# Binder variants against an HTH dtxR-type domain-containing protein

The target was an HTH dtxR-type domain-containing protein from Bacillota.

Target sequence: MQHYGESLEDYLEAILVLSKQLPVVRSVDVASYLGFSKPSVSHAVKLMVEQNLIELDHSKCIRLSELGKTVAEGTYQRHVFFSSMLEEIGVPKEIAQEDACRIEHVISEETFDAIKAYYKKNEAR

Starting minibinder sequence: SNLGNYSPETLQKILVTLEDMRRVAAKIEQLEREFAVAKAELEEAEAAAAGGDGEAEAERRRKEARADEIRLNLSLSRKMMGRLEQELEELLNQ

Folding the sequences together gives this model.
């Protein structure tokens, strides 16, 4: 999977989360969710459109493209895996969530796949 | 530049970054307050569910999901703050 910069991946994850909560997602919703100014979010939106990660309709509503959804879901799934795994080995929930967010962007796909495979194998034992 | 170490373009980027840091810091503080409330509500729901009642357990799960939503929002906002801090450092070192 191609990496699209950590900032864009976080924006895409925010859009994914908001799309589950709201019937329509706009730049103001992303800005409110993350705490950013609207001009700063508009810049990220432009970059995501240029990279075919999101689409804007005439009313400026944001929709994840198929590629954008794949990236956002991948980032989200890494977050869920690490937070769950860390909790299962005894890390307090708040710390596990924070550390999962740190790990999800810095780890290579090859390493993530190996850790996941190892964990599943040992879990079956 | 003689009056400063920064071009007008770089100075403008610094100011925008600082404003975003201020906004994200305020958002983090708001979320921390909301998380404290959600955590207290979860603790109450956990106590109510200790007897094994199915409806009380369902309420506990809803309160836990809410706390988890706030925690994710916090972690994303904190990551954005970290990126803003890194961007500011890079701009200041130009």
């Amino acid at each position: 999977m191609q990496h699209y910069g950590e900032s864009l991946e976080d924006y895409l994850e925010a859009i994914l989360v908001l799309s589950k909560q709201l019937p329509v997602v706009r730049s103001v919703d992303v800005a409110s969710y993350l705490g950013f100014s609207k001009p700063s979010v508009s810049h990220a939106v432009k970059l995501m459109v240029e990279q075919n990660l999101i689409e804007l309709d005439h009313s400026k509503c944001i929709r994840l493209s198929e590629l954008g959804k794949t990236v956002a879901e991948g980032t989200y799934q890494r977050h869920v895996f690490f937070s769950s795994m860390l909790e299962e080995i005894g890390v307090p929930k708040e710390i596990a969530q924070e550390d999962a967010c740190r790990i999800e962007h810095v780890i290579s796909e090859e390493t993530f796949d190996a850790i996941k495979a190892y964990y599943k194998k040992n879990e079956a034992r | 530049s003689n009056l400063g170490n920064y071009s007008p373009e770089t100075l403008q980027k610094i100011l925008v970054t600082l404003e975003d840091m201020r906004r994200v810091a305020a958002k983090i503080e708001q979320l921390e307050r909301e998380f404290a409330v959600a955590k207290a509500e979860l603790e109450e729901a956990e106590a109510a569910a200790a007897g094994g009642d199915g409806e009380a357990e369902a309420e506990r799960r809803r309160k836990e999901a809410r706390a988890d939503e706030i925690r994710l929002n916090l972690s994303l906002s904190r990551k954005m703050m970290g990126r803003l801090e890194q961007e500011l450092e890079e701009l200041l070192n130009q």

All structures and binding outcomes below were predicted computationally; none was measured in an experiment.

## p.Arg83Leu

With p.Arg83Leu, the design was expected to be a far weaker binder than the starting sequence, which served as the template (the best design so far). In the binder's second helix, Arg83 had formed salt bridges with target Glu6 and Asp10, hydrogen-bonded to the Glu6 backbone and rested against Ser7. The variant could not be placed reliably, perhaps because leucine offers this acidic patch no polar group.

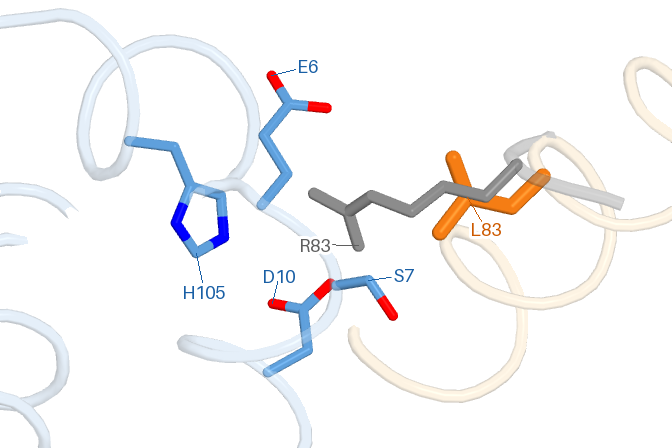
The p.Arg83Leu swap near target Glu6, Ser7 and Asp10, with the old side chain gray, the new one orange and target residues blue. In every panel, a dashed line is a polar contact in that particular model; a bond that most other predictions lack is treated as absent in the text.

## p.Asn73Arg and p.Arg83Tyr

Combining p.Asn73Arg with p.Arg83Tyr was expected to give a much weaker binder. The template's Asn73 had lain against target Tyr33, while its Arg83 paired with target Glu6 and Asp10. No dependable complex emerged, and this variant alone could not show which swap was responsible.

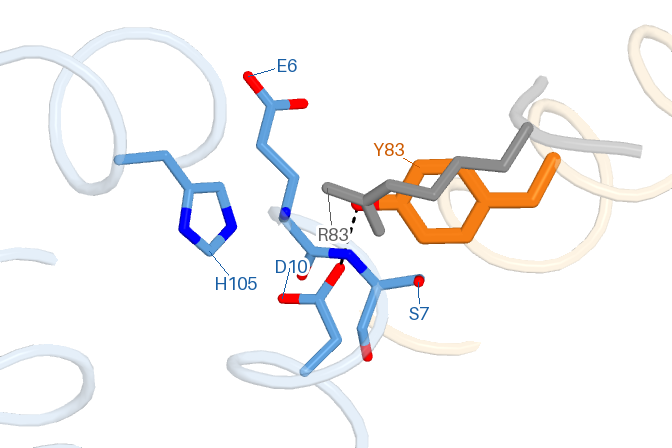
The p.Arg83Tyr swap beside target Glu6, Ser7, Asp10 and His105.

## p.Phe35Glu and p.Leu76Val

The variant carrying p.Phe35Glu and p.Leu76Val was expected to bind far more weakly. Binder Phe35 had made no consistent contact, whereas Leu76 had packed against target Asp10 and Tyr33. The binding mode became uncertain. Valine's shorter reach and lower helix propensity may have mattered, but an effect of the added glutamate could not be excluded.

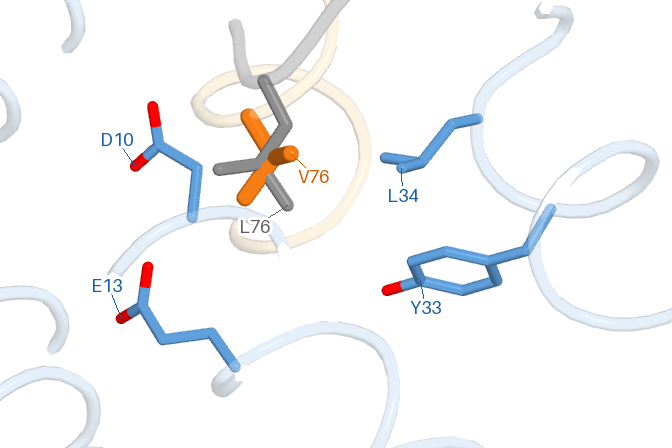
The p.Leu76Val swap with target Asp10, Glu13, Tyr33 and Leu34.

## p.Leu84Pro

A weaker binder was expected from p.Leu84Pro. Proline still touched target Phe36, as leucine had, but binder Arg83 lost its hydrogen bond to the target Glu6 backbone. Binder Val24 and Leu72 also stopped packing against target Gly35 and His79, respectively. Proline lacks a backbone amide hydrogen and probably distorted the second helix.

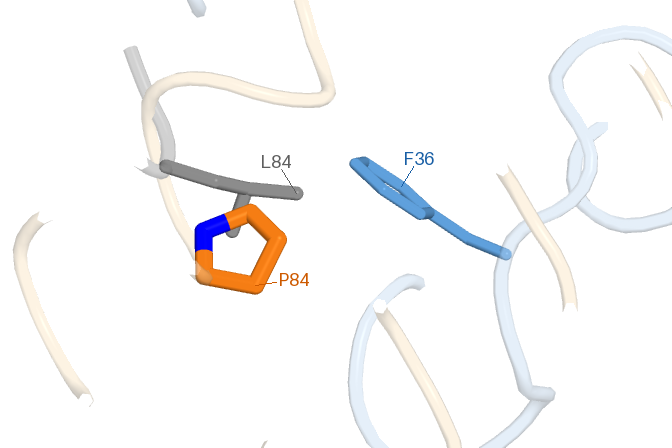
The p.Leu84Pro swap next to target Phe36.

## p.Lys27Thr

The p.Lys27Thr variant was expected to be a much weaker binder. From the first helix, Lys27 had hydrogen-bonded to the backbone of target Ser32 and stretched along Tyr33 and Gly35. Threonine yielded no trustworthy placement, plausibly because its short, branched side chain could not span that distance.

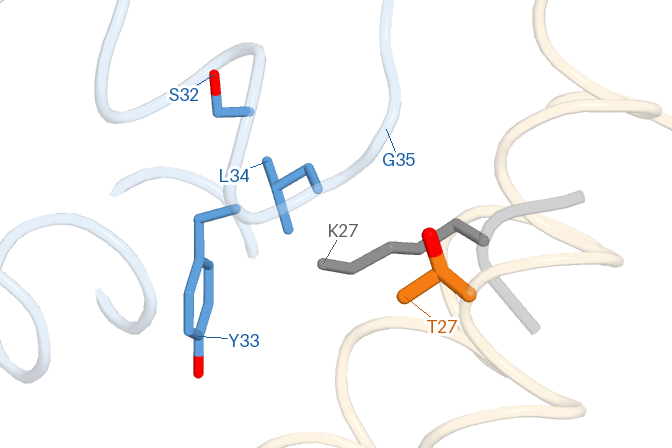
The p.Lys27Thr swap with target Ser32, Tyr33, Leu34 and Gly35.

## p.Leu72Phe

Introducing p.Leu72Phe was expected to weaken binding. Leu72, in the second helix, had sat against target Tyr76 and His79. Phenylalanine kept these partners and added target Glu13 and Cys101, while binder Leu76 gained contact with target Leu34. The contacts did not explain the decline, though the rigid ring may have fitted less comfortably.

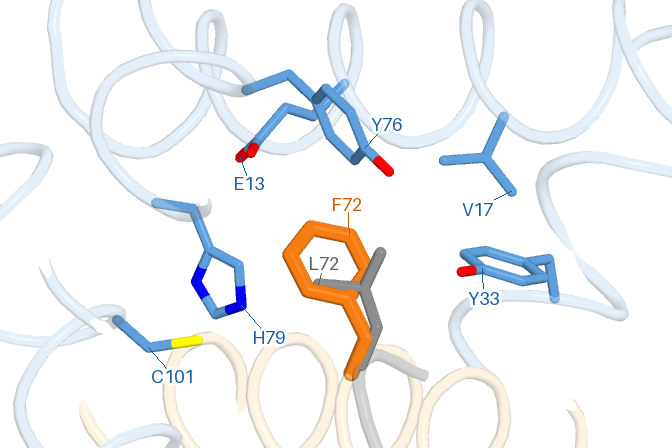
The p.Leu72Phe swap among target Glu13, Tyr76, His79 and Cys101.

## p.Val24Trp and p.Arg71His

Together, p.Val24Trp and p.Arg71His were expected to make a far weaker binder. Val24 had nestled against target loop residues Gly35 and Phe36, sharing a main-chain hydrogen bond with Gly35, and Arg71 had touched target Lys93 and Gln97. The variant lacked a well-defined pose. Tryptophan may have crowded the loop, although neither swap was examined alone.

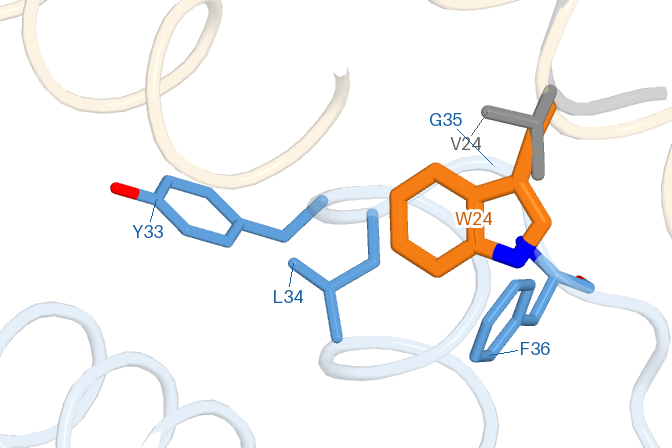
The p.Val24Trp swap, overlaid on the template's pose, with target Tyr33, Leu34, Gly35 and Phe36.

## p.Ser77Arg

For p.Ser77Arg, the expectation was a much weaker binder. Ser77, in the second helix, had hydrogen-bonded to the backbone of target Leu34. With arginine the complex was poorly defined, suggesting that a long, charged side chain could not replace a compact hydroxyl group there.

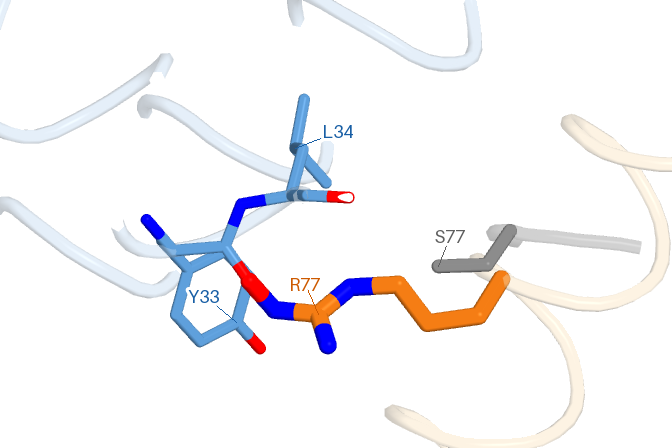
The p.Ser77Arg swap beside target Tyr33 and Leu34.

## p.Asp20Pro

The p.Asp20Pro swap was expected to weaken binding greatly. Binder Asp20 had hydrogen-bonded to target Ser37, including its backbone, and to Ser40. No reliable arrangement was found with proline, which probably both removed those bonds and disturbed the first helix.

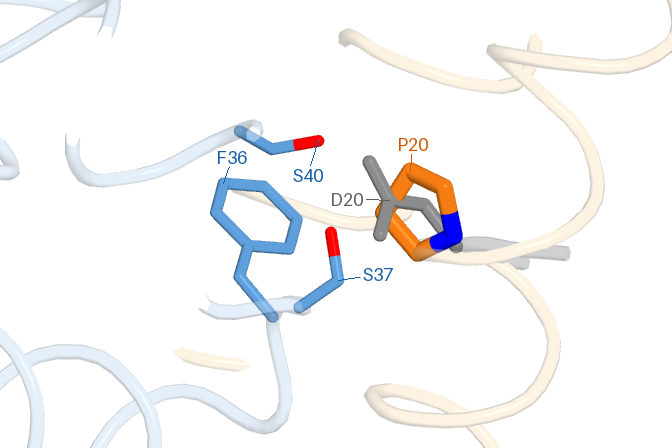
The p.Asp20Pro swap, overlaid on the template's pose, with target Phe36, Ser37 and Ser40.

## p.Arg23Val

A far weaker binder was expected with p.Arg23Val. Binder Arg23 had only leaned on target Ser37, so the old contact did little to explain why the variant could not be placed with confidence. A nonpolar, beta-branched residue may have been ill suited to a helical position facing the target's loop.

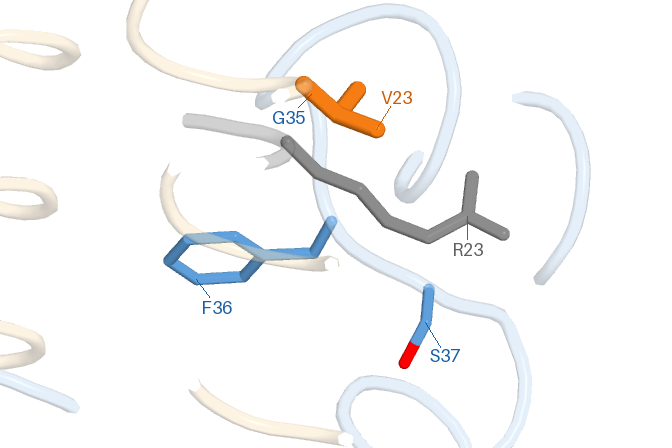
The p.Arg23Val swap near target Gly35, Phe36 and Ser37.

## p.Arg83Tyr

On its own, p.Arg83Tyr was expected to give a stronger binder, and this variant became the template. Tyrosine gave up arginine's salt bridges but hydrogen-bonded to target Asp10 and the backbones of Glu6 and Ser7, packing against each. Binder Lys79 also gained packing against target Asp10. Position 83 thus appeared to need hydrogen bonding more than charge, which implicated p.Asn73Arg in the earlier paired result.

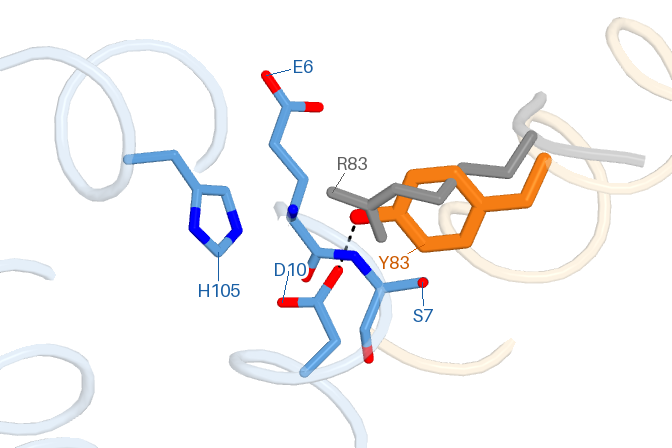
The p.Arg83Tyr swap with target Glu6, Ser7, Asp10 and His105.

## p.Ser77Ala

Relative to the Tyr83 template, p.Ser77Ala was expected to produce a much weaker binder. Alanine's side chain cannot supply serine's hydrogen bond to the target Leu34 backbone, and the variant had no dependable pose. Small size alone seemed insufficient without the hydroxyl.

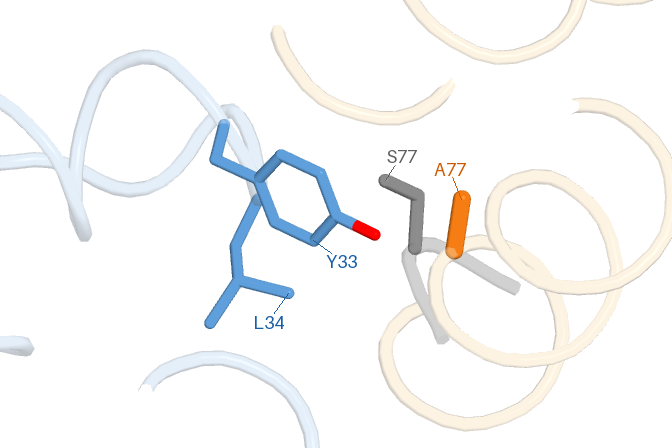
The p.Ser77Ala swap next to target Tyr33 and Leu34.

## p.Arg23Ser

The p.Arg23Ser variant was expected to be a stronger binder, and Ser23 joined Tyr83 in the template. Arginine's contact with target Ser37 gave way to a hydrogen bond to the Gly35 backbone, and binder Val24 recovered the main-chain bond to target Gly35 seen in the starting design. Unlike valine, a small polar residue may have let the helix settle against this loop.

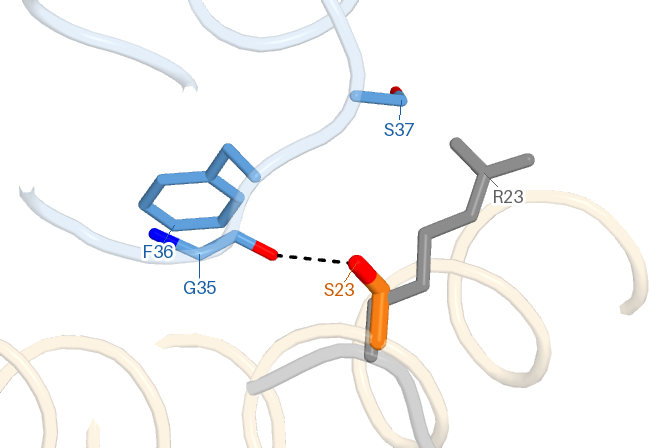
The p.Arg23Ser swap near target Gly35, Phe36 and Ser37.

## p.Asn73Lys and p.Leu76Lys

Pairing p.Asn73Lys with p.Leu76Lys was expected to yield a far weaker binder. Both original residues had contacted target Tyr33, and Leu76 had also covered target Asp10 and Ala14. The variant's placement was unreliable. Charged side chains may have suited this partly nonpolar surface poorly despite nearby acids, but their separate effects were unresolved.

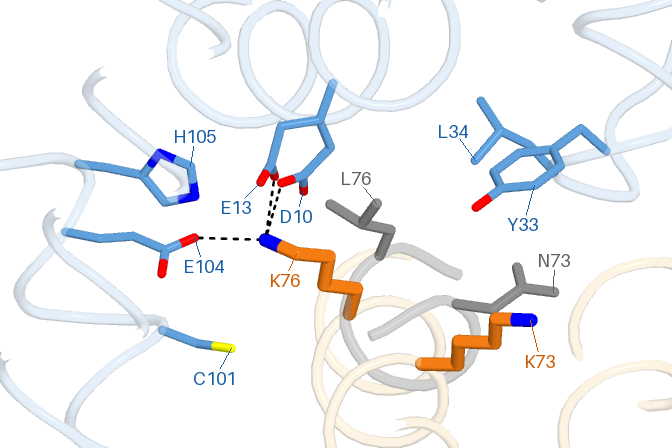
The p.Asn73Lys and p.Leu76Lys swaps with target Asp10, Glu13, Tyr33 and Glu104.

## p.Lys79Arg

With p.Lys79Arg, the design was expected to bind about as well as the template, which kept lysine. Arginine preserved the salt bridge to target Asp10 and the hydrogen bond to the Cys101 backbone. It lost the target Glu104 salt bridge and Cys101 packing, and touched His105 instead of hydrogen-bonding to it. The shared positive charge near Asp10 may have mattered most.

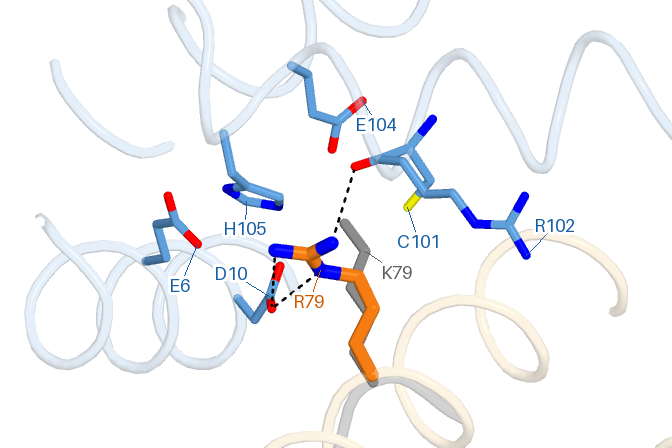
The p.Lys79Arg swap among target Asp10, Cys101, Glu104 and His105.

## p.Phe35Leu and p.Arg71Leu

The combination of p.Phe35Leu and p.Arg71Leu was expected to be a stronger binder, and both swaps entered the template. Binder Leu35 packed against target Glu94, which phenylalanine had only grazed. Leu71 retained arginine's contacts with target Lys93 and Gln97, added Glu94 and removed a positive charge beside Lys93. Reduced repulsion and closer packing were plausible causes, though neither swap could be credited separately.

Elsewhere, binder Ser75 reached target Cys101, while binder Glu64 and Asp68 approached the similarly charged target Glu87. Binder Lys79 lost its packing against target Cys101 and its Glu104 salt bridge, and binder Tyr83 no longer packed against target Asp10.

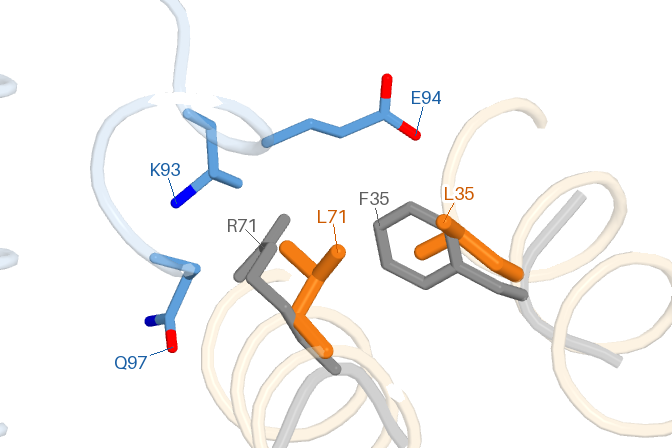
The p.Phe35Leu and p.Arg71Leu swaps with target Lys93, Glu94 and Gln97.

## p.Ser77Trp

Much weaker binding was expected from p.Ser77Trp. Serine had still been bonded to the target Leu34 backbone, and its bulky replacement left no convincing complex. Along with arginine and alanine, tryptophan pointed to a need for both small size and a hydroxyl.

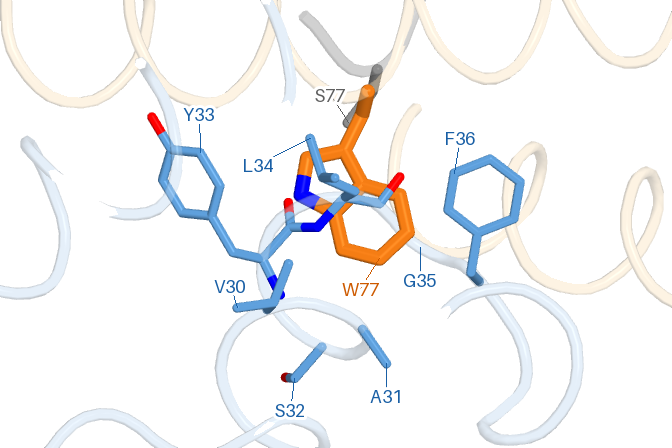
The p.Ser77Trp swap, overlaid on the template's pose, with target residues Val30 through Phe36.

## p.Asp68Tyr and p.Leu71Asn

The variant with p.Asp68Tyr and p.Leu71Asn was expected to be a weaker binder and was not carried forward. Both new residues touched and hydrogen-bonded to target Gln97, and the like-charge approaches to target Glu87 disappeared. However, binder position 68 lost its salt bridge with target Lys93, position 71 its packing against target Lys93 and Glu94, and binder Lys79 its contacts with target Glu6. Together, these losses apparently outweighed the gains.

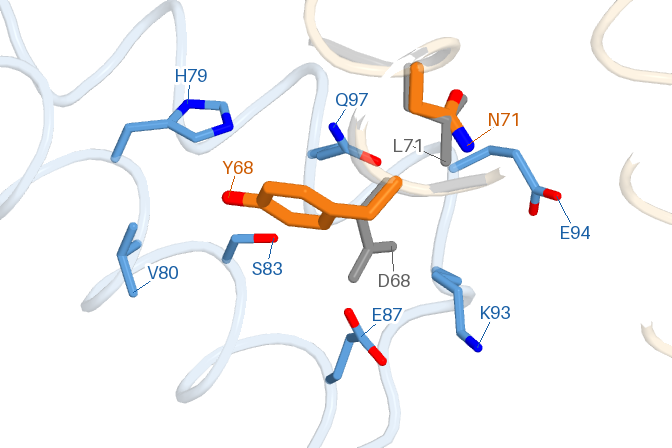
The p.Asp68Tyr and p.Leu71Asn swaps with target Glu87, Lys93, Glu94 and Gln97.

## Final design and target preferences

The best design carried p.Arg23Ser, p.Phe35Leu, p.Arg71Leu and p.Arg83Tyr. It was expected to be a far stronger binder than the starting sequence, and its interface was modelled with confidence.

Final sequence: SNLGNYSPETLQKILVTLEDMRSVAAKIEQLERELAVAKAELEEAEAAAAGGDGEAEAERRRKEARADEILLNLSLSRKMMGYLEQELEELLNQ

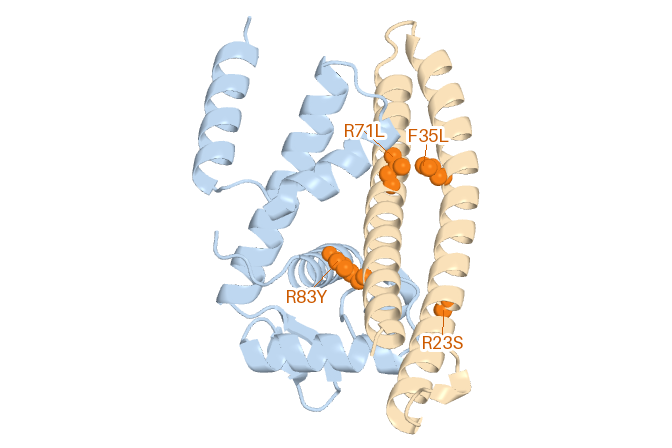
The final complex, with the target pale blue, the binder pale orange and side chains that differ from the start as orange spheres.

On the binder's first helix, the predictions favored hydrogen bonds to the target's Ser32–Ser40 stretch, supplied by Asp20, a small polar Ser23, the Val24 backbone and a long Lys27. On the second, they favored serine at 77 for the target Leu34 backbone, with lysine or arginine at 79 and tyrosine at 83 facing the acidic patch around target Asp10. Leucine was preferred at binder positions 72 and 84 and, on the evidence of paired swaps only, at 35, 71 and 76.

The predictions disfavored proline at binder positions 20 and 84, valine at 23, threonine at 27, phenylalanine at 72, leucine at 83 and every replacement tried at 77. Less directly, paired swaps argued against a bulky residue at 24 and positive charge at 73 or 76.